The binder covers a surface of a Bacillota rhodanese domain-containing protein where nonpolar helix side chains, flanked by lysines, lie beside a short strand. It is a nanobody, and it reaches this surface with its CDR3 loop. Every structure and binding outcome here comes from computation, and nothing was measured.

Target sequence: MNTISIYELKKISSPIIIDIRDNYSYSISHVKNAINIPYYNLLNNYSHYLNKNKRYYLYCEEGKQSLEISKRLNAFGYDTLSITGGFISFK

Starting nanobody sequence: QVQLVESGGGVVQPGRSLRLSCAASGSLSSFDIIGWYRQAPGKQRELVASIITRSGSTNYADSVKGRFTISRDNSKNTMYLQMNSLKPEDTAVYYCYAEKTVGPDPEFPIIRTYWGQGTQVTVSS

Predicted structure:
Amino acid sequence: MNTISIYELKKISSPIIIDIRDNYSYSISHVKNAINIPYYNLLNNYSHYLNKNKRYYLYCEEGKQSLEISKRLNAFGYDTLSITGGFISFK
Amino acid sequence: QVQLVESGGGVVQPGRSLRLSCAASGSLSSFDIIGWYRQAPGKQRELVASIITRSGSTNYADSVKGRFTISRDNSKNTMYLQMNSLKPEDTAVYYCYAEKTVGPDPEFPIIRTYWGQGTQVTVSS
């Protein structure tokens, strides 16, 4: 499983949400309480940011890039899901 | 779209005062938080002072407490930063800042932020 809808995300208590867009996009607007870890920072240094014992919900702008990195991270033993439709789906 | 425009920056000697202004093209009361950030060369942007618009509660960075005062005039859609007893360490680009909660879903609210272009404050002898 690599994706989750916003509808399903609502069922999760206190989800850890990561915004993988660049710092500029995050600073303009973002989902409240989302943690900004830009894509290349996360890709190059994920063990600094993520704990294998926690589940993370990732979003990019439209859902494509977050799905790609979620699959890569999960192949390394992390527990991540990509939020379908990305930041646009929250608007 | 709301635009924020700073003014009042300049070069001053240590111990002097400056007053920064931030004019908004829309209502300041429509935001949840308004305030000032600054960024010195080679440093990250840091909060200087803020107002929670509904309560009027203010917050200040420890480094400016007792020296700086944030205020607003809602009728002019303008906020101010009075900076007294300026130090060389206060040298930075100062940005006015505002944020509000938007979006259709109350369970996943969106924070939208607004920034001015910045005004340079230089404190040097």

Numbering runs sequentially along each chain and follows no antibody scheme. Mutations are always in the binder. Each design is built on and compared with the reference, meaning the best design so far, initially the starting nanobody.

Problem: Binder I111 makes a backbone hydrogen bond with target H30 and rests against H30 and K32. Summarise the predicted binding consequence of I111T.

Solution: Predicted binding is greatly reduced, and no reliable pose emerges. Threonine offers less nonpolar surface to the histidine ring and lysine stem, which may matter in this version of the loop.

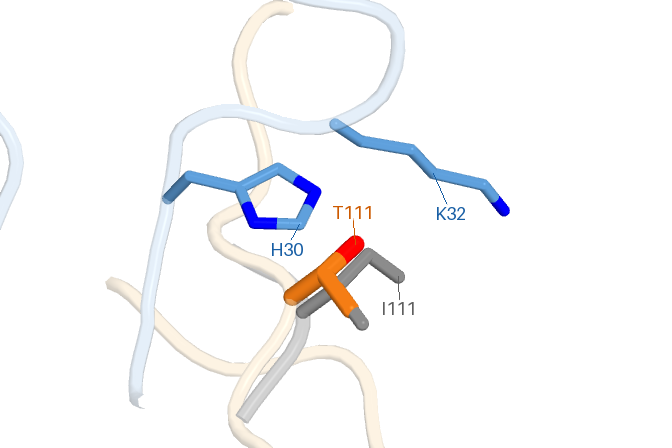
I111T beside target H30 and K32, with the old side chain gray, the new one orange and target residues blue. The close-ups each come from a single predicted structure, whose polar contacts are dashed; only those that persist from model to model count as bonds in the text.

Problem: I111V alters the same contact with target H30 and K32. True or false: this design is predicted to bind less tightly than the reference.

Solution: False; predicted binding is roughly equal, and the reference stays. Valine keeps the hydrogen bond and both packing contacts, so a smaller, nonpolar, beta-branched side chain appears sufficient.

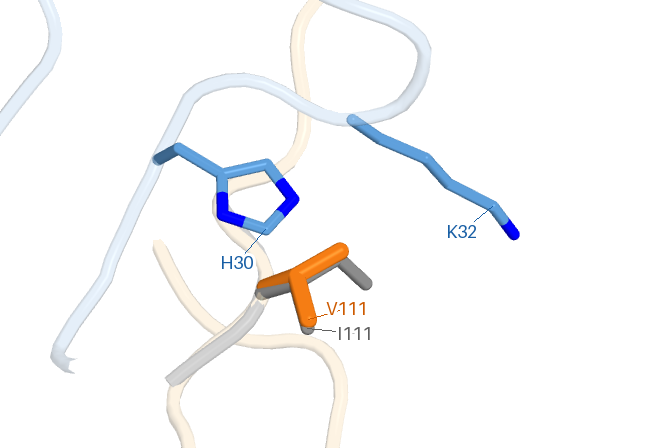
I111V beside target H30 and K32.

Problem: Binder F108 sits among target I6, L9, K10, I17 and F90. Is F108L expected to increase affinity?

Solution: No; essentially no change is expected, and it is not adopted. Leucine loses I17 but retains the rest, while binder I111 gains a backbone hydrogen bond to target S29. This greasy patch apparently needs no aromatic ring.

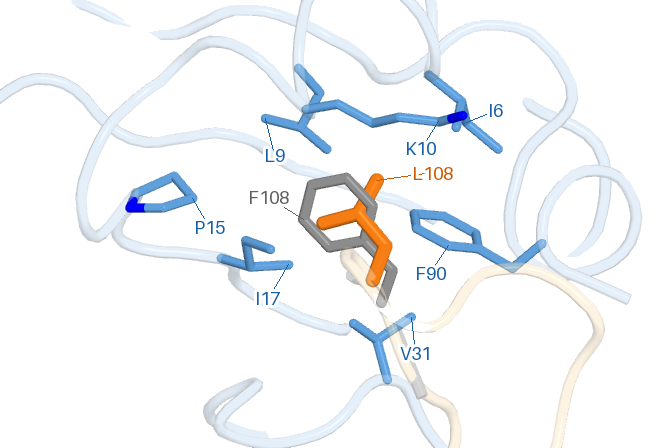
F108L among target I6, L9, K10, I17 and F90.

Problem: Binder E107 lies against target K10. Determine whether predicted binding rises after E107P/F108L/I111V, which also alters the two contacts just examined.

Solution: No, it falls, and the placement becomes uncertain. F108L and I111V are each neutral alone, so suspicion falls on proline, which removes a negative charge near K10 and restricts the backbone. E107P is not tested separately, however.

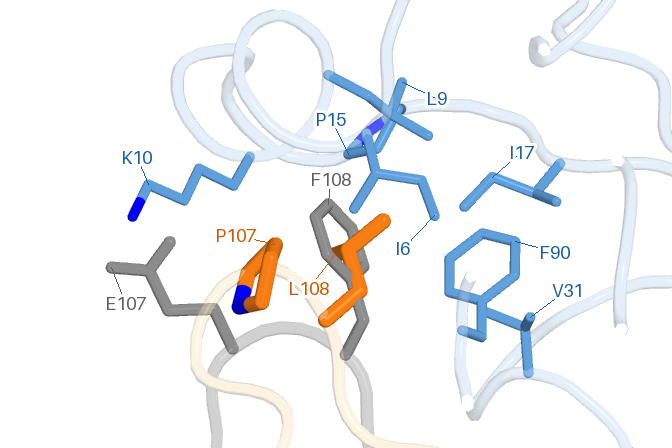
F108L and E107P, with target residues including L9, K10 and F90.

Problem: Binder I110 contacts target F87, F90 and K91, I111 pairs with H30, and T113 hydrogen-bonds to the S27 and I28 backbone. Would I110W/I111Q/T113L be worth keeping for predicted binding?

Solution: No, predicted binding declines sharply, with no dependable pose. Tryptophan may crowd the phenylalanines, glutamine adds polarity, and leucine lacks threonine's hydroxyl. Their effects cannot be separated.

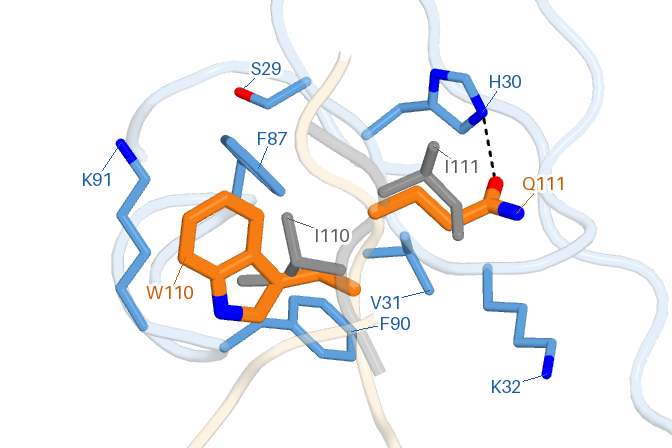
I110W and I111Q near target H30, K32, F87 and F90.

Problem: Binder P104 touches target K91, D105 forms a salt bridge with K10, and I111 lies against H30 and K32. Does P104E/D105Y/I111N bind more tightly than the reference in the prediction?

Solution: No, less tightly, and its position is unresolved. Losing the acid at 105, the rigid proline or the nonpolar side chain at 111 could each contribute.

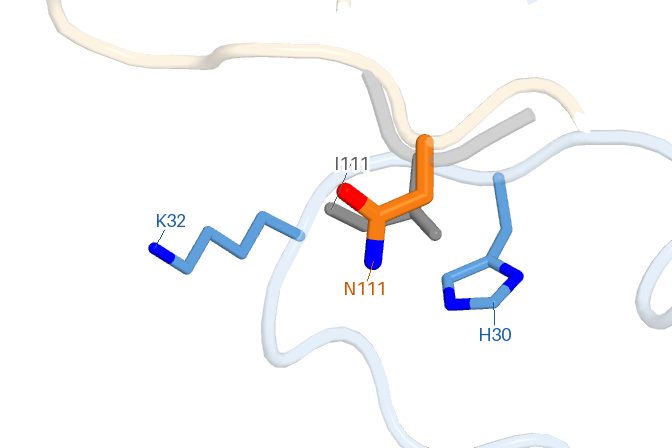
I111N beside target H30 and K32.

Problem: Binder T101, in CDR3, has no lasting contact with the target. Summarise the predicted effect of T101V.

Solution: Predicted binding is essentially unaltered, so the reference stands. Valine makes no lasting contact either, and exchanging a hydroxyl for a methyl here seems to matter little.

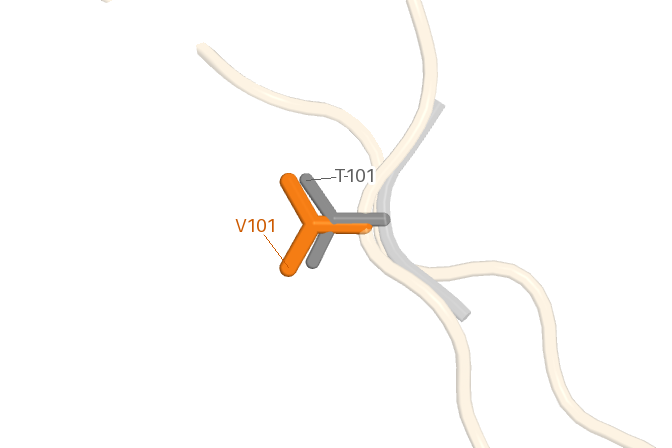
T101V, with no target residue close enough to draw.

Problem: Binder P109 leans on target K32 and shares a backbone hydrogen bond with it. True or false: P109V is predicted to bind less tightly than the reference.

Solution: True, far less tightly, and no trustworthy pose is found. Valine is also nonpolar, which suggests that proline contributes something more, perhaps a ring that holds the backbone in position for K32.

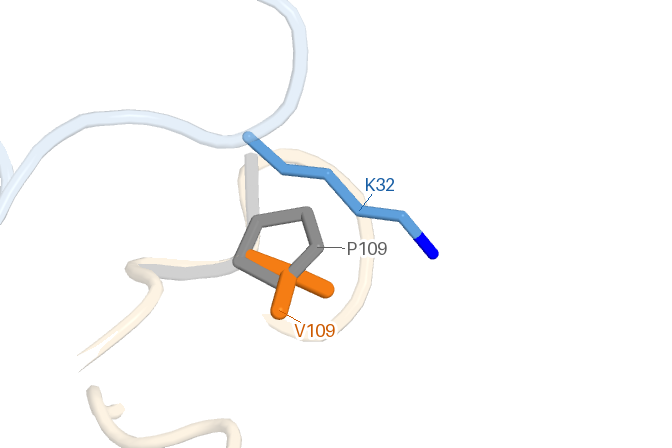
P109V beside target K32.

Problem: P109S replaces the same proline at target K32 with a small polar residue. Is it expected to increase affinity?

Solution: No; a large decrease is expected, again without a settled pose. Serine and valine differ in polarity but both lack the ring, supporting a role for proline in shaping the loop.

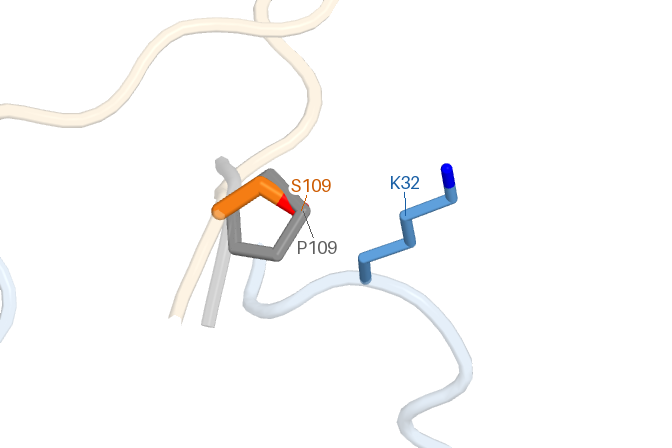
P109S beside target K32.

Problem: Binder P104 meets target K91, I110 meets F87, F90 and K91, and I111 meets H30 and K32. Determine whether predicted binding rises after P104L/I110T/I111E.

Solution: No, it falls steeply, and the binder cannot be placed reliably. Making both isoleucines polar plausibly weakens the central packing, though the lost proline may also count.

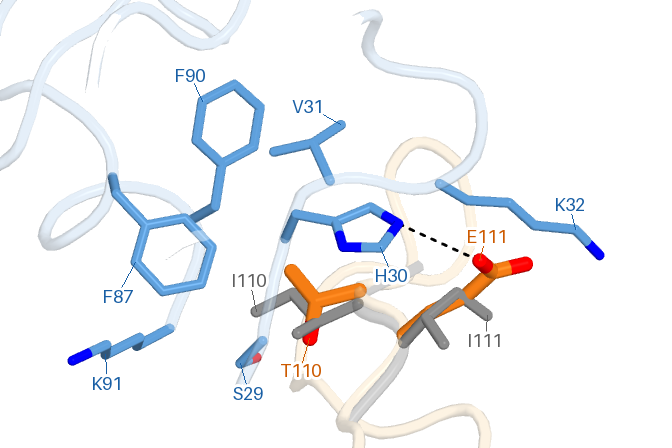
I110T and I111E near target H30, K32, F87 and F90.

Problem: Binder D105 pairs with target K10, F108 occupies the patch around L9, and I110 contacts F87, F90 and K91. Would adopting D105Q/F108S/I110L help predicted binding?

Solution: No, it declines greatly, leaving no credible pose. Glutamine cannot form the salt bridge, and serine is probably too small and polar for the patch. This design alone cannot apportion the loss among its mutations.

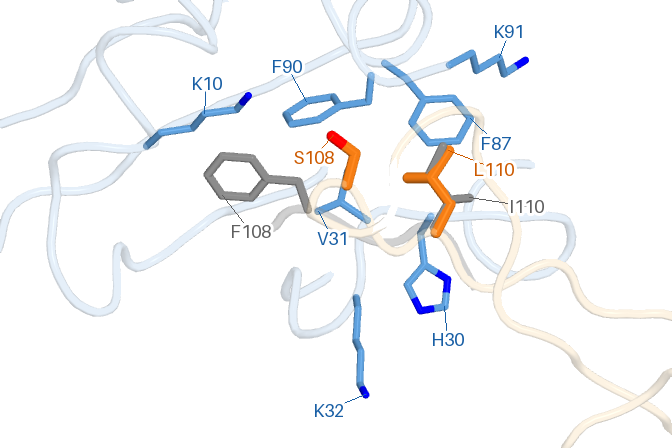
F108S and I110L, laid onto the earlier design's pose, near target K10, F87 and F90.

Problem: I110L now changes only the residue against target F87, F90 and K91. Is this design predicted to bind more tightly than the reference?

Solution: No, about as tightly, and it is not kept. Leucine preserves those contacts and adds target V31, while binder I111 gains a backbone hydrogen bond to S29. The preceding loss therefore probably stems from D105Q, F108S or both.

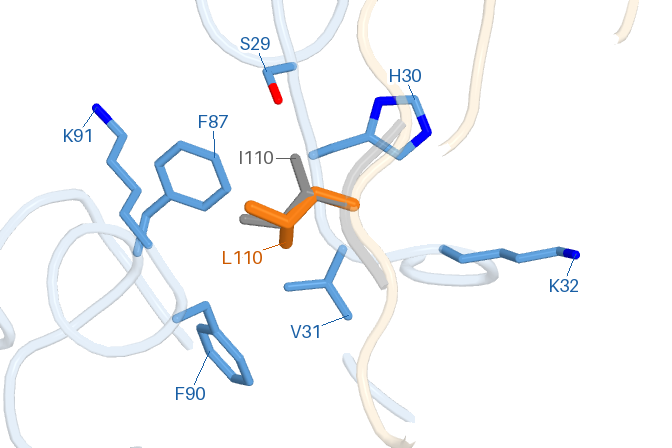
I110L near target V31, F87, F90 and K91.

Problem: Binder K100 has no stable target contact, F108 occupies the patch around target L9, and I111 lies along H30 and K32. Summarise the predicted consequence of K100I/F108L/I111V.

Solution: Predicted binding is enhanced, and this design becomes the reference. I100 makes no stable contact, L108 touches target L9, K10 and F90, and V111 keeps the old contacts while adding a backbone hydrogen bond to S29. Binder I110 trades K91 for H30 and V31, E107 loosens from K10, and W115 replaces T113 in bonding to the S27 backbone.

Since the other two mutations are individually neutral, K100I may help, perhaps by reshaping the loop or removing positive charge near a lysine-rich surface. It is never isolated, so the gain belongs to the combination.

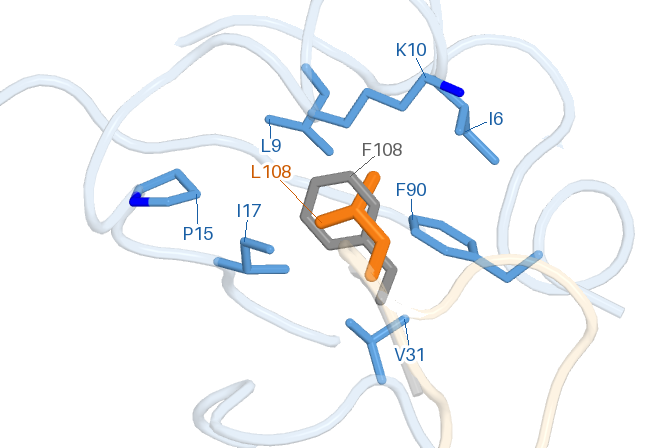
F108L with target residues including L9, K10 and F90.

Problem: In the new reference, binder P104 touches target K91, E107 grazes K10, and I110 contacts H30, V31, F87 and F90. True or false: P104W/E107D/I110T is predicted to bind less tightly.

Solution: True, much less tightly. W104 finds no steady partner and T110 loses target F90, although D107 rests against K10. Binder V111, T113 and W115 lose hydrogen bonds to target S29, I28 and S27, respectively. A new salt bridge from binder E99 to target K32 and added packing by R112 and T113 apparently cannot compensate. No single mutation can be blamed.

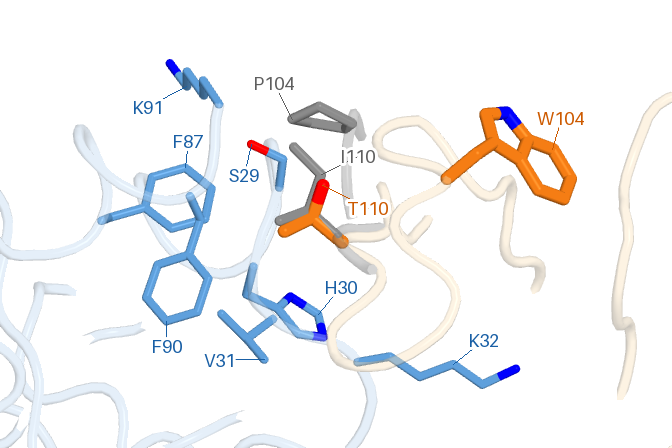
I110T and P104W near target V31, F87, F90 and K91.

Problem: Binder T101 brushes target K32, V111 bonds to S29 and H30 and packs against H30 and K32, and R112 lightly touches I28 and S29. Is T101E/V111T/R112K expected to increase affinity?

Solution: No; little change is expected, and the reference stays. E101 forms a salt bridge with target K32, T111 keeps its hydrogen bonds and H30 contact but loses K32, and K112 remains peripheral. Threonine at 111, so costly in the starting design, is tolerated here. The salt bridge or the earlier adopted mutations may compensate.

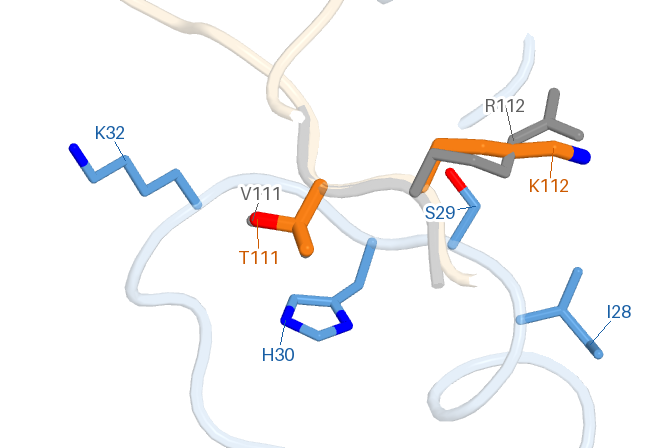
V111T and R112K beside target I28, S29, H30 and K32.

Problem: Binder I33, in CDR1, has no persistent target contact. Determine whether predicted binding rises after I33A.

Solution: Yes, it rises, and this design becomes the reference. A33 has no persistent contact either, so the contacts do not explain the gain. A smaller side chain might give CDR3 room to settle.

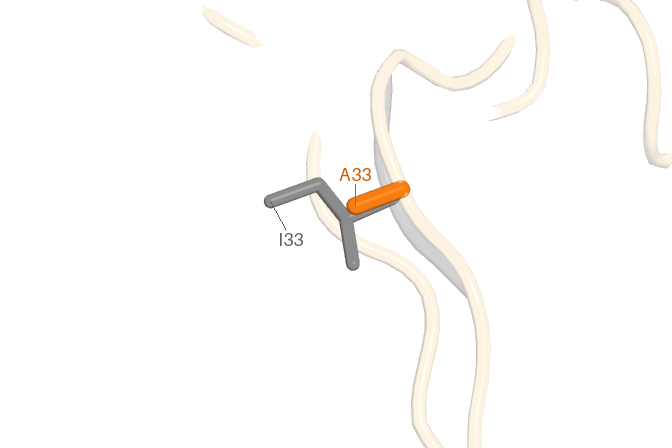
I33A, with no target residue close enough to draw.

The best design overall carries I33A/K100I/F108L/I111V. It is predicted to bind far better than the starting nanobody, though its modelled interface is only moderately certain.

Final nanobody sequence: QVQLVESGGGVVQPGRSLRLSCAASGSLSSFDAIGWYRQAPGKQRELVASIITRSGSTNYADSVKGRFTISRDNSKNTMYLQMNSLKPEDTAVYYCYAEITVGPDPELPIVRTYWGQGTQVTVSS

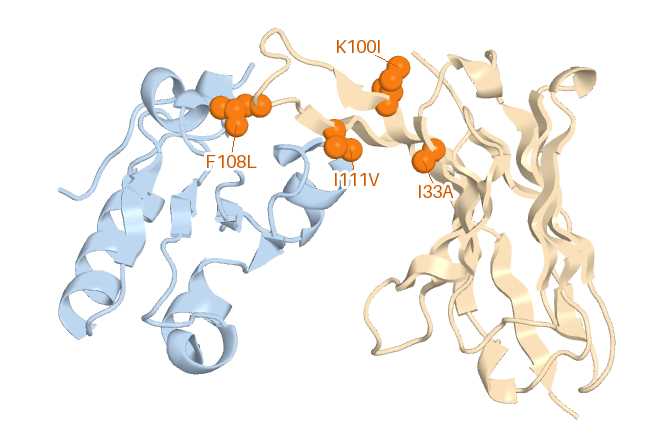
The final complex, with the target pale blue, the binder pale orange and side chains that differ from the start as orange spheres.

For this target, the predictions favor a CDR3 that hydrogen-bonds along target I28 to K32 through binder positions 109 and 111 to 113, with framework W115 reaching S27. They favor leucine or phenylalanine at 108 against target L9, K10 and F90, isoleucine or leucine at 110 against F87 and F90, and proline at 109. Position 111 suits valine or isoleucine, with threonine tolerated in only one combination. Away from the contacts, they favor alanine at 33 and, less certainly, isoleucine at 100.

The clearest thing to avoid is replacing P109. Polar residues at 108 or 110, tryptophan at 110, proline at 107, and loss of P104 or of the D105 salt bridge to target K10 also accompany weaker predicted binding, though only in designs with several mutations.